Nanobody design review: a thioesterase domain-containing protein from Cytophagia

A proline in a loop near the end of the target chain is the most distinctive residue of this site, with three aromatic side chains of the starting nanobody gathered around it. The target is a thioesterase domain-containing protein from Cytophagia, and the sequence shown may be one domain of it.

Target sequence: MNKTEHYDFLVKLFHSAPINKTIFVGSDMSLSDGEAKYELTVKEEFFHGGEAMHGAIYFKLLDDAAYFACATEVDDYFLVTKSYQIEFVRPVMGGKLTAKGKLLKADENGFLASSEILNEEGKVVGKGEGIFVKSRKPMPKLKD

Starting nanobody (VHH), 112 residues: EVQLVESGGGLVQAGGSLRLSCVASGIIFNKGLMAWYRQPPGNERDWVATILDDYTFYADSVKGRFTVSRDNAKNTLYLQMNSLEPEDTATYYCWDGLRDIWGQGTLVTVSS

Folding the sequences together gives this model.
Amino acid sequence: MNKTEHYDFLVKLFHSAPINKTIFVGSDMSLSDGEAKYELTVKEEFFHGGEAMHGAIYFKLLDDAAYFACATEVDDYFLVTKSYQIEFVRPVMGGKLTAKGKLLKADENGFLASSEILNEEGKVVGKGEGIFVKSRKPMPKLKD
Amino acid sequence: EVQLVESGGGLVQAGGSLRLSCVASGIIFNKGLMAWYRQPPGNERDWVATILDDYTFYADSVKGRFTVSRDNAKNTLYLQMNSLEPEDTATYYCWDGLRDIWGQGTLVTVSS
Repeated sequence: MNKTEHYDFLVKLFHSAPINKTIFVGSDMSLSDGEAKYELTVKEEFFHGGEAMHGAIYFKLLDDAAYFACATEVDDYFLVTKSYQIEFVRPVMGGKLTAKGKLLKADENGFLASSEILNEEGKVVGKGEGIFVKSRKPMPKLKD
Repeated sequence: EVQLVESGGGLVQAGGSLRLSCVASGIIFNKGLMAWYRQPPGNERDWVATILDDYTFYADSVKGRFTVSRDNAKNTLYLQMNSLEPEDTATYYCWDGLRDIWGQGTLVTVSS
């Protein structure tokens, strides 16, 4: 695969998603080999009734960071999340979050990736590992 | 139920042009993922072009000759094919990336 064109497609895929153009507007995704960085500033709309960021928002950041980390190494079929185990480490009440994803292992059974969310102080606020698998949807084959 | 119907295929001489259309019933593909694939005789289906939002991507073999576009009001995907070569001979298929469905295909034959 042509890595430059592949990463360009993936970043455009991320920004073209309706959820990222609406609920998560202001999202920023950057990619490197087997890694992804997802940045987002917390909005009050993300809060649950206890006035802190809802656990679903942690998952959105962790899942996309892990997903796109895997996607840097896959050029034939779109991936889907099979499962993700999450640990909620610290509450979040605002600020800029950075989710970092890393591909750990790839084989014929799927892709294992980890991700973690860091606050502006560099402290981990959430983390976990996910399993991602190929779907039947073909990707564009961007040649080198 | 969603269906894709391709049209505009036919016989054309090398160097000529054709415009393919893919009409999607019951779908509004405002900024959705869609693509064109082709299957040459006796070969596997190959990717040709993708439209994603307002972005377009092309296989190297068609860059500069083919243009994918979409009219969301008419629910129609287009493939403008210029400077056609005999190697472009294939059945061309429209693909809806949201629903993972394919059209029935339209045959393009490029004679030398």

Numbering is sequential along each chain and follows no antibody scheme. Effects on binding are judged by a computer model, so structures and outcomes alike are computed rather than measured.

The proline is target P138, and its aromatic partners are binder Y37, W95 and W102. Along the same loop, the binder's CDR3 meets target K137, and framework W47 covers target P140, K141 and L142. CDR2 faces the helical part of the site, where target F9 and L13 lie among polar and charged residues, including K12, S16 and K21. Each variant is made from the parent sequence, meaning the best design so far, and compared with it.

1. D53E lengthens a CDR2 aspartate that forms a salt bridge with target K21. The variant scores far below the parent sequence and is dropped. The model gives no reliable complex from which to read new contacts. Since the charge is conserved, the extra methylene may misplace the carboxylate in this version of the binder.

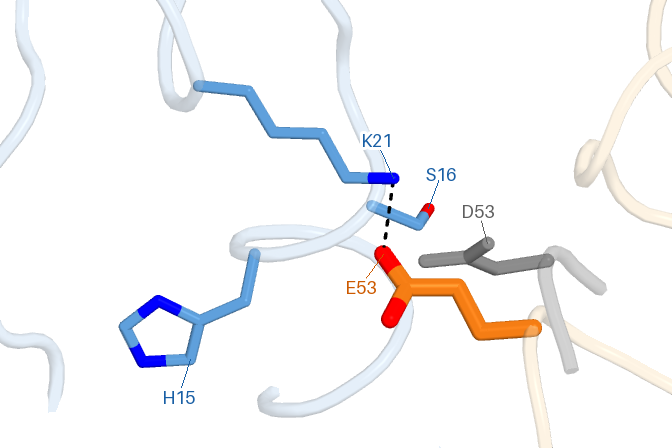
Binder edit D53E beside target H15, S16 and K21, with the old side chain in gray, the new one in orange and target residues in blue. These views use one predicted model apiece and draw its polar contacts as dashes; a bond that most other predictions lack is treated as absent in the text.

2. W95L puts leucine in place of the CDR3 tryptophan that rests against target K137 and P138. The edit is computed to be strongly unfavorable, and W95 stays. The binder's placement becomes uncertain. A broad indole face suits both a proline ring and the hydrocarbon stem of a lysine, and leucine probably cannot cover the same surface.

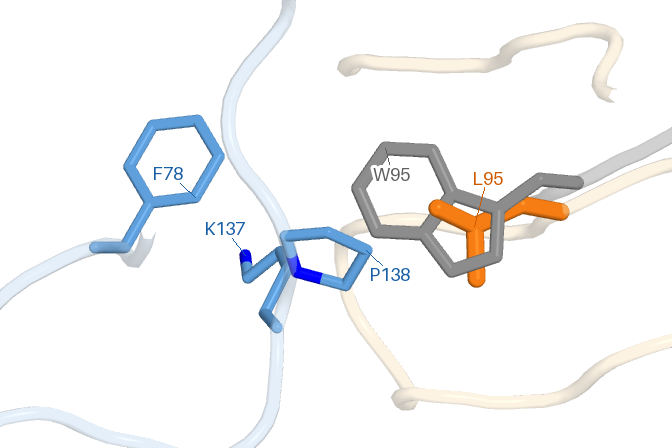
Binder edit W95L with target F78, K137 and P138.

3. T50W enlarges a CDR2 threonine that only grazes target P140. This variant scores far below the parent sequence and is set aside. No dependable binding mode emerges. The light contact made by threonine may leave too little room for an indole.

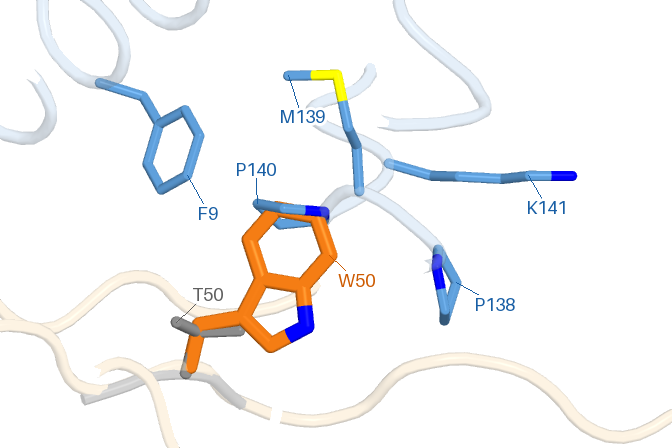
Binder edit T50W, overlaid on the parent pose, with target F9, P138, M139, P140 and K141.

4. L52S/D100N changes the CDR2 leucine lying against target K12, L13 and S16, and the CDR3 aspartate touching target K137. The pair is computed to be highly unfavorable, so neither edit is kept. The model cannot place this binder with confidence. Serine gives up nonpolar surface against the helix and asparagine removes a negative charge near a lysine, and either could account for the drop.

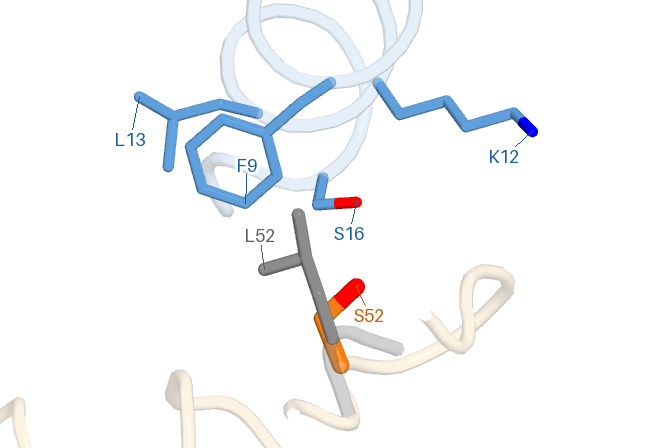
Binder edit L52S, overlaid on the parent pose, with target F9, K12, L13 and S16.

5. G97F adds a side chain to a CDR3 glycine whose contact is a backbone hydrogen bond to target K137. It scores above the parent sequence and is carried forward. F97 keeps the hydrogen bond and lays its ring against target F78 and K137, while binder L33 in CDR1 trades its contact with target F78 for one with F9. The gain likely comes from burying more nonpolar surface while preserving the backbone interaction.

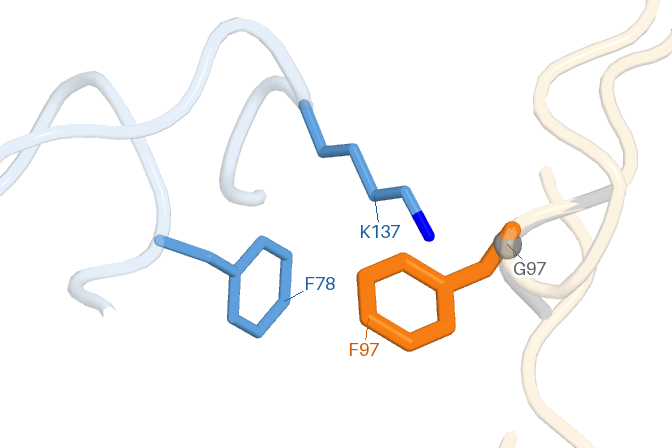
Binder edit G97F with target F78 and K137.

6. F57D/F97M replaces two binder rings: F57 in CDR2, which contacts target F9 and L142, and F97, which contacts target F78 and K137. The result scores far below the parent sequence, and both phenylalanines remain. There is no trustworthy structure to inspect. A carboxylate between two hydrophobic residues is probably costly, although the flexible methionine at 97 may also contribute.

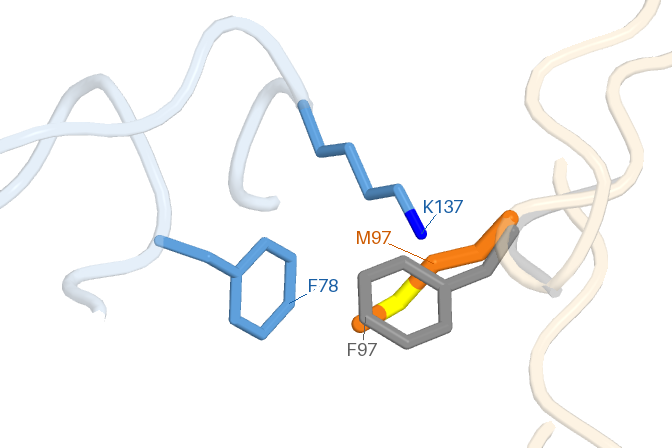
Binder edit F97M, overlaid on the parent pose, with target F78 and K137.

7. T50F/Y55F alters two CDR2 residues, the threonine that brushes target P140 and the tyrosine that leans on target K12. Together the edits are computed to be strongly unfavorable and are discarded. The predicted arrangement is unreliable. Crowding at position 50 would fit both this result and T50W, but the loss of the tyrosine hydroxyl is not tested separately.

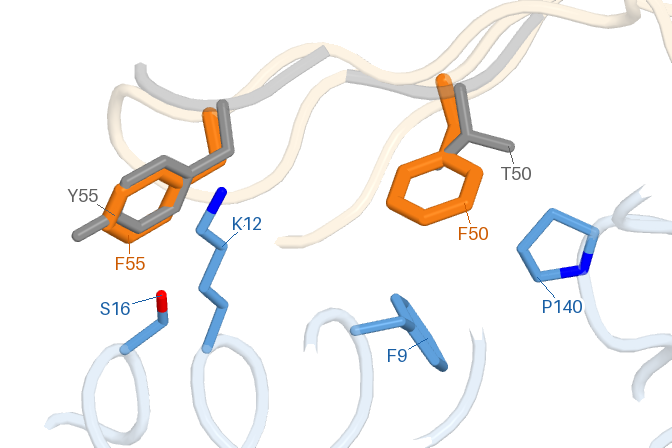
Binder edits T50F/Y55F with target F9, K12, S16 and P140.

8. D53N swaps the aspartate paired with target K21 for a neutral amide of similar size. The variant scores below the parent sequence, which keeps D53. N53 makes only glancing contact with target S16 and K21, and binder L52 loses a contact it has with target F9 in the parent. With shape nearly unchanged, the missing salt bridge is the likeliest cause.

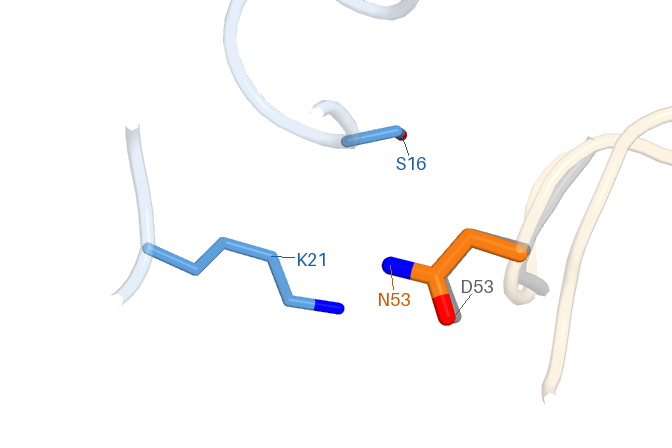
Binder edit D53N with target S16 and K21.

9. L52Y introduces a phenol ring where the CDR2 leucine now sits among target F9, K12, L13 and S16. The edit is computed to be very unfavorable and is not retained. The model finds no convincing way to seat the binder. A long, rigid tyrosine may not fit a patch of helix that accommodates leucine. Taken with the serine variant, this suggests a preference for a medium-sized aliphatic side chain.

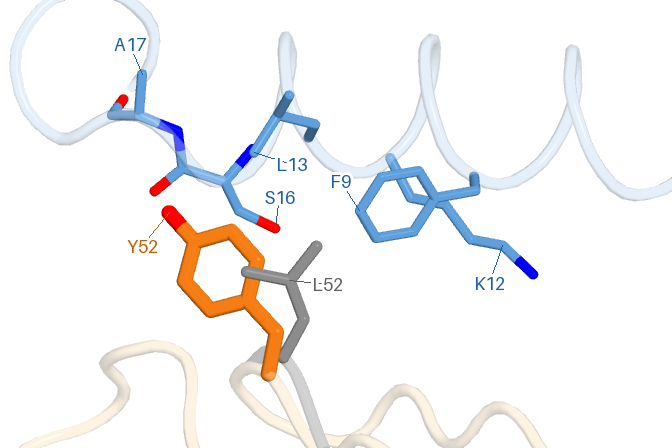
Binder edit L52Y, overlaid on the parent pose, with target F9, K12, L13, S16 and A17.

10. D53I/D100Q changes two binder acids: D53 pairs with target K21, and D100, in the current parent, pairs with target R136 while touching K137. This combination scores far below the parent sequence, so both aspartates stay. Its contacts cannot be assigned reliably. Removing two partners for basic target residues plausibly explains the result, though the share of each edit is unknown.

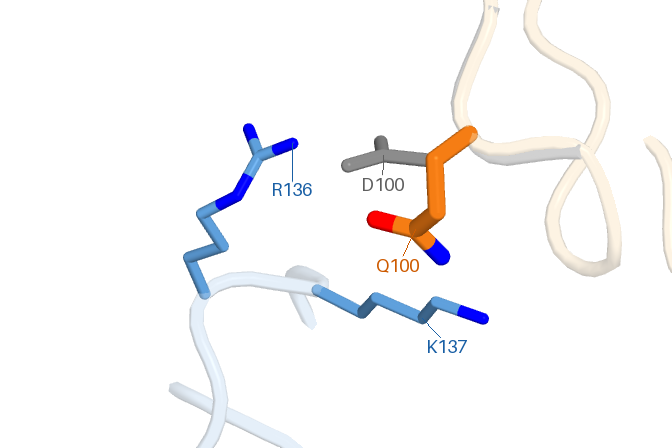
Binder edit D100Q, overlaid on the parent pose, with target R136 and K137.

11. F97I/D100G edits CDR3 at the ring that meets target F78 and K137 and at the acid that meets target R136 and K137. The variant is computed to be strongly unfavorable, leaving the parent sequence as it is. No well-defined complex is predicted. Branched isoleucine may fit poorly where a flat ring lies, while glycine removes a salt bridge and may loosen the loop.

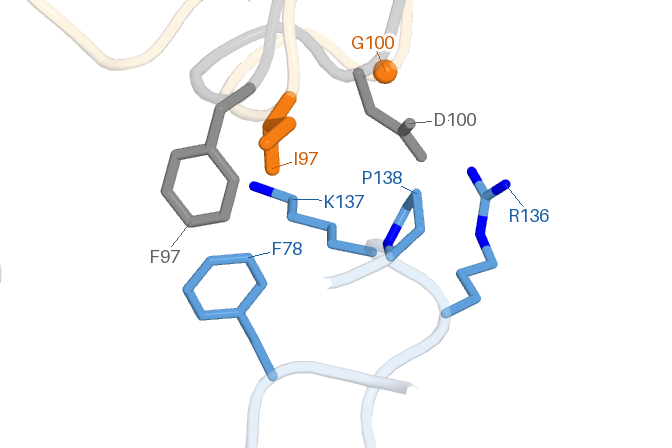
Binder edits F97I/D100G, overlaid on the parent pose, with target F78, R136, K137 and P138.

12. F57Y adds a hydroxyl to the CDR2 ring that contacts target F9 and L142. The edit is computed to be favorable and joins G97F in the parent sequence. Y57 retains both nonpolar contacts and forms a hydrogen bond to target D8. Tyrosine appears to suit this spot because the hydrophobic patch has an acidic residue at its edge, within reach of the ring's tip.

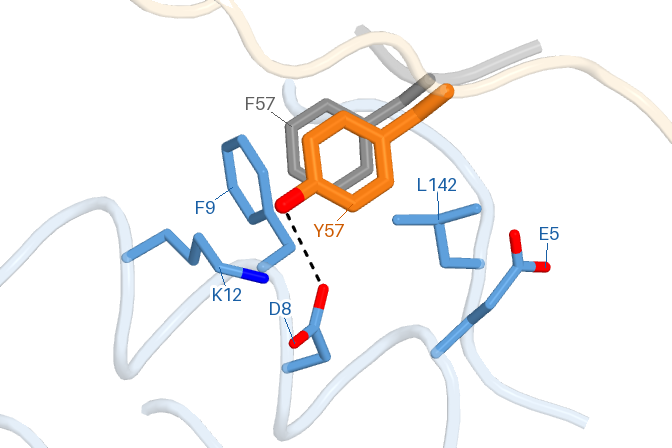
Binder edit F57Y with target E5, D8, F9, K12 and L142.

13. D53E/Y55S lengthens the CDR2 acid paired with target K21 and shrinks the nearby residue resting on target K12. The variant scores above the parent sequence, and both edits are carried forward. E53 keeps the salt bridge and also contacts target S16, while S55 still touches K12 and now hydrogen bonds to it. Either new interaction could help. D53E alone scores far below the starting design, so its effect seems to depend on context: the smaller residue at 55, or the earlier edits at 57 and 97, may let glutamate fit.

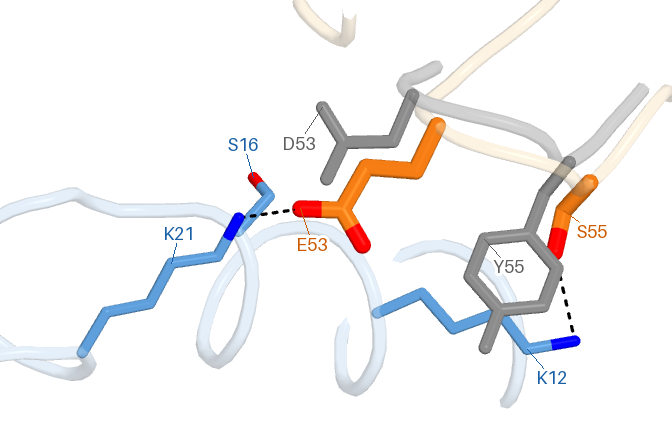
Binder edits D53E/Y55S with target K12, S16 and K21.

14. S55R/F97L replaces the serine hydrogen bonded to target K12 and the phenylalanine against target F78 and K137. The pair scores below the parent sequence and is not adopted. R55 still touches K12, but loses the hydrogen bond and brings two positive charges together. L97 keeps the same partners as phenylalanine, while neighboring binder L98 loses its backbone hydrogen bond to target K137. Charge repulsion, a disturbed CDR3 backbone, or both may be responsible.

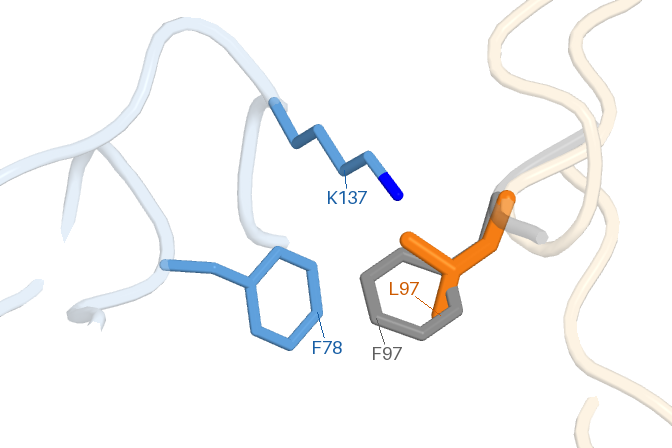
Binder edit F97L with target F78 and K137.

15. Y57F/F97Y removes the hydroxyl from the CDR2 tyrosine that contacts target D8, F9 and L142, and adds one to the CDR3 ring on target F78 and K137. The exchange is computed to be strongly unfavorable, and the parent sequence stands. Both rings keep their packing partners, but the hydrogen bond to D8 disappears, as does the backbone bond from binder L98 to K137. These losses probably contribute, though the contacts do not fully explain so large a drop.

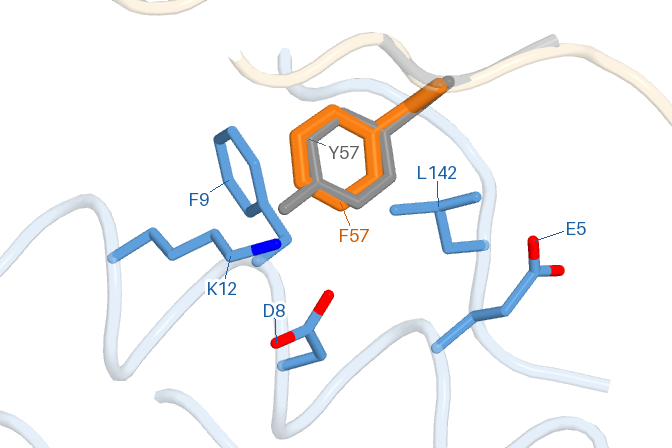
Binder edit Y57F with target E5, D8, F9, K12 and L142.

The best design overall carries D53E/Y55S/F57Y/G97F. It scores far above the starting nanobody, and its interface is predicted with confidence.

Final sequence: EVQLVESGGGLVQAGGSLRLSCVASGIIFNKGLMAWYRQPPGNERDWVATILEDSTYYADSVKGRFTVSRDNAKNTLYLQMNSLEPEDTATYYCWDFLRDIWGQGTLVTVSS

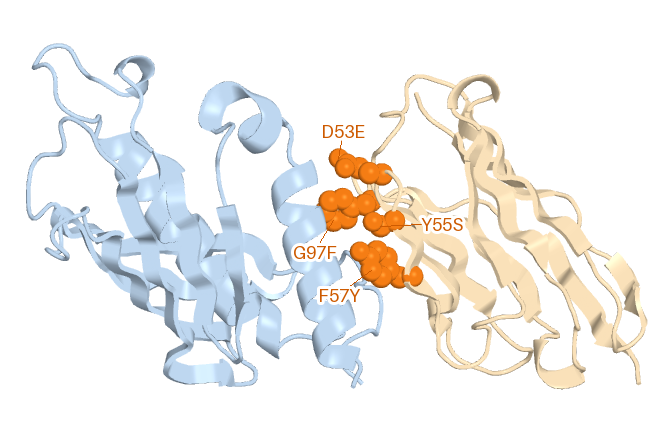
The whole final complex, with the target in pale blue, the binder in pale orange and the side chains that differ from the start as orange spheres.

Against the target's loops, the predictions favor aromatic surface supported by backbone hydrogen bonds. Binder Y37, W95 and W102 surround target P138, and W47 covers target P140 to L142, although only W95 is probed by an edit. At binder position 97, phenylalanine is favored for reaching target F78, with the backbone bonds from 97 and 98 to target K137 intact. Methionine, isoleucine, leucine and tyrosine there all appear in lower-scoring variants, each alongside a second edit. The same caveat applies to replacing binder D100, whose salt bridge to target R136 is absent from the final model.

Against the helical face, the predictions favor leucine at binder 52, an acid at 53 for target K21, and tyrosine at 57 to span target F9, L142 and D8. Glutamate at 53 is supported only together with serine at 55, a small, neutral hydrogen-bonding partner for target K12. The unedited binder L33 and K63 complete this face by contacting target F9 and pairing with target E5, respectively. The predictions argue against large rings at binder 50 or 52, leucine at 95 and a neutral residue at 53, and more tentatively against an acid at 57 or a positive charge at 55.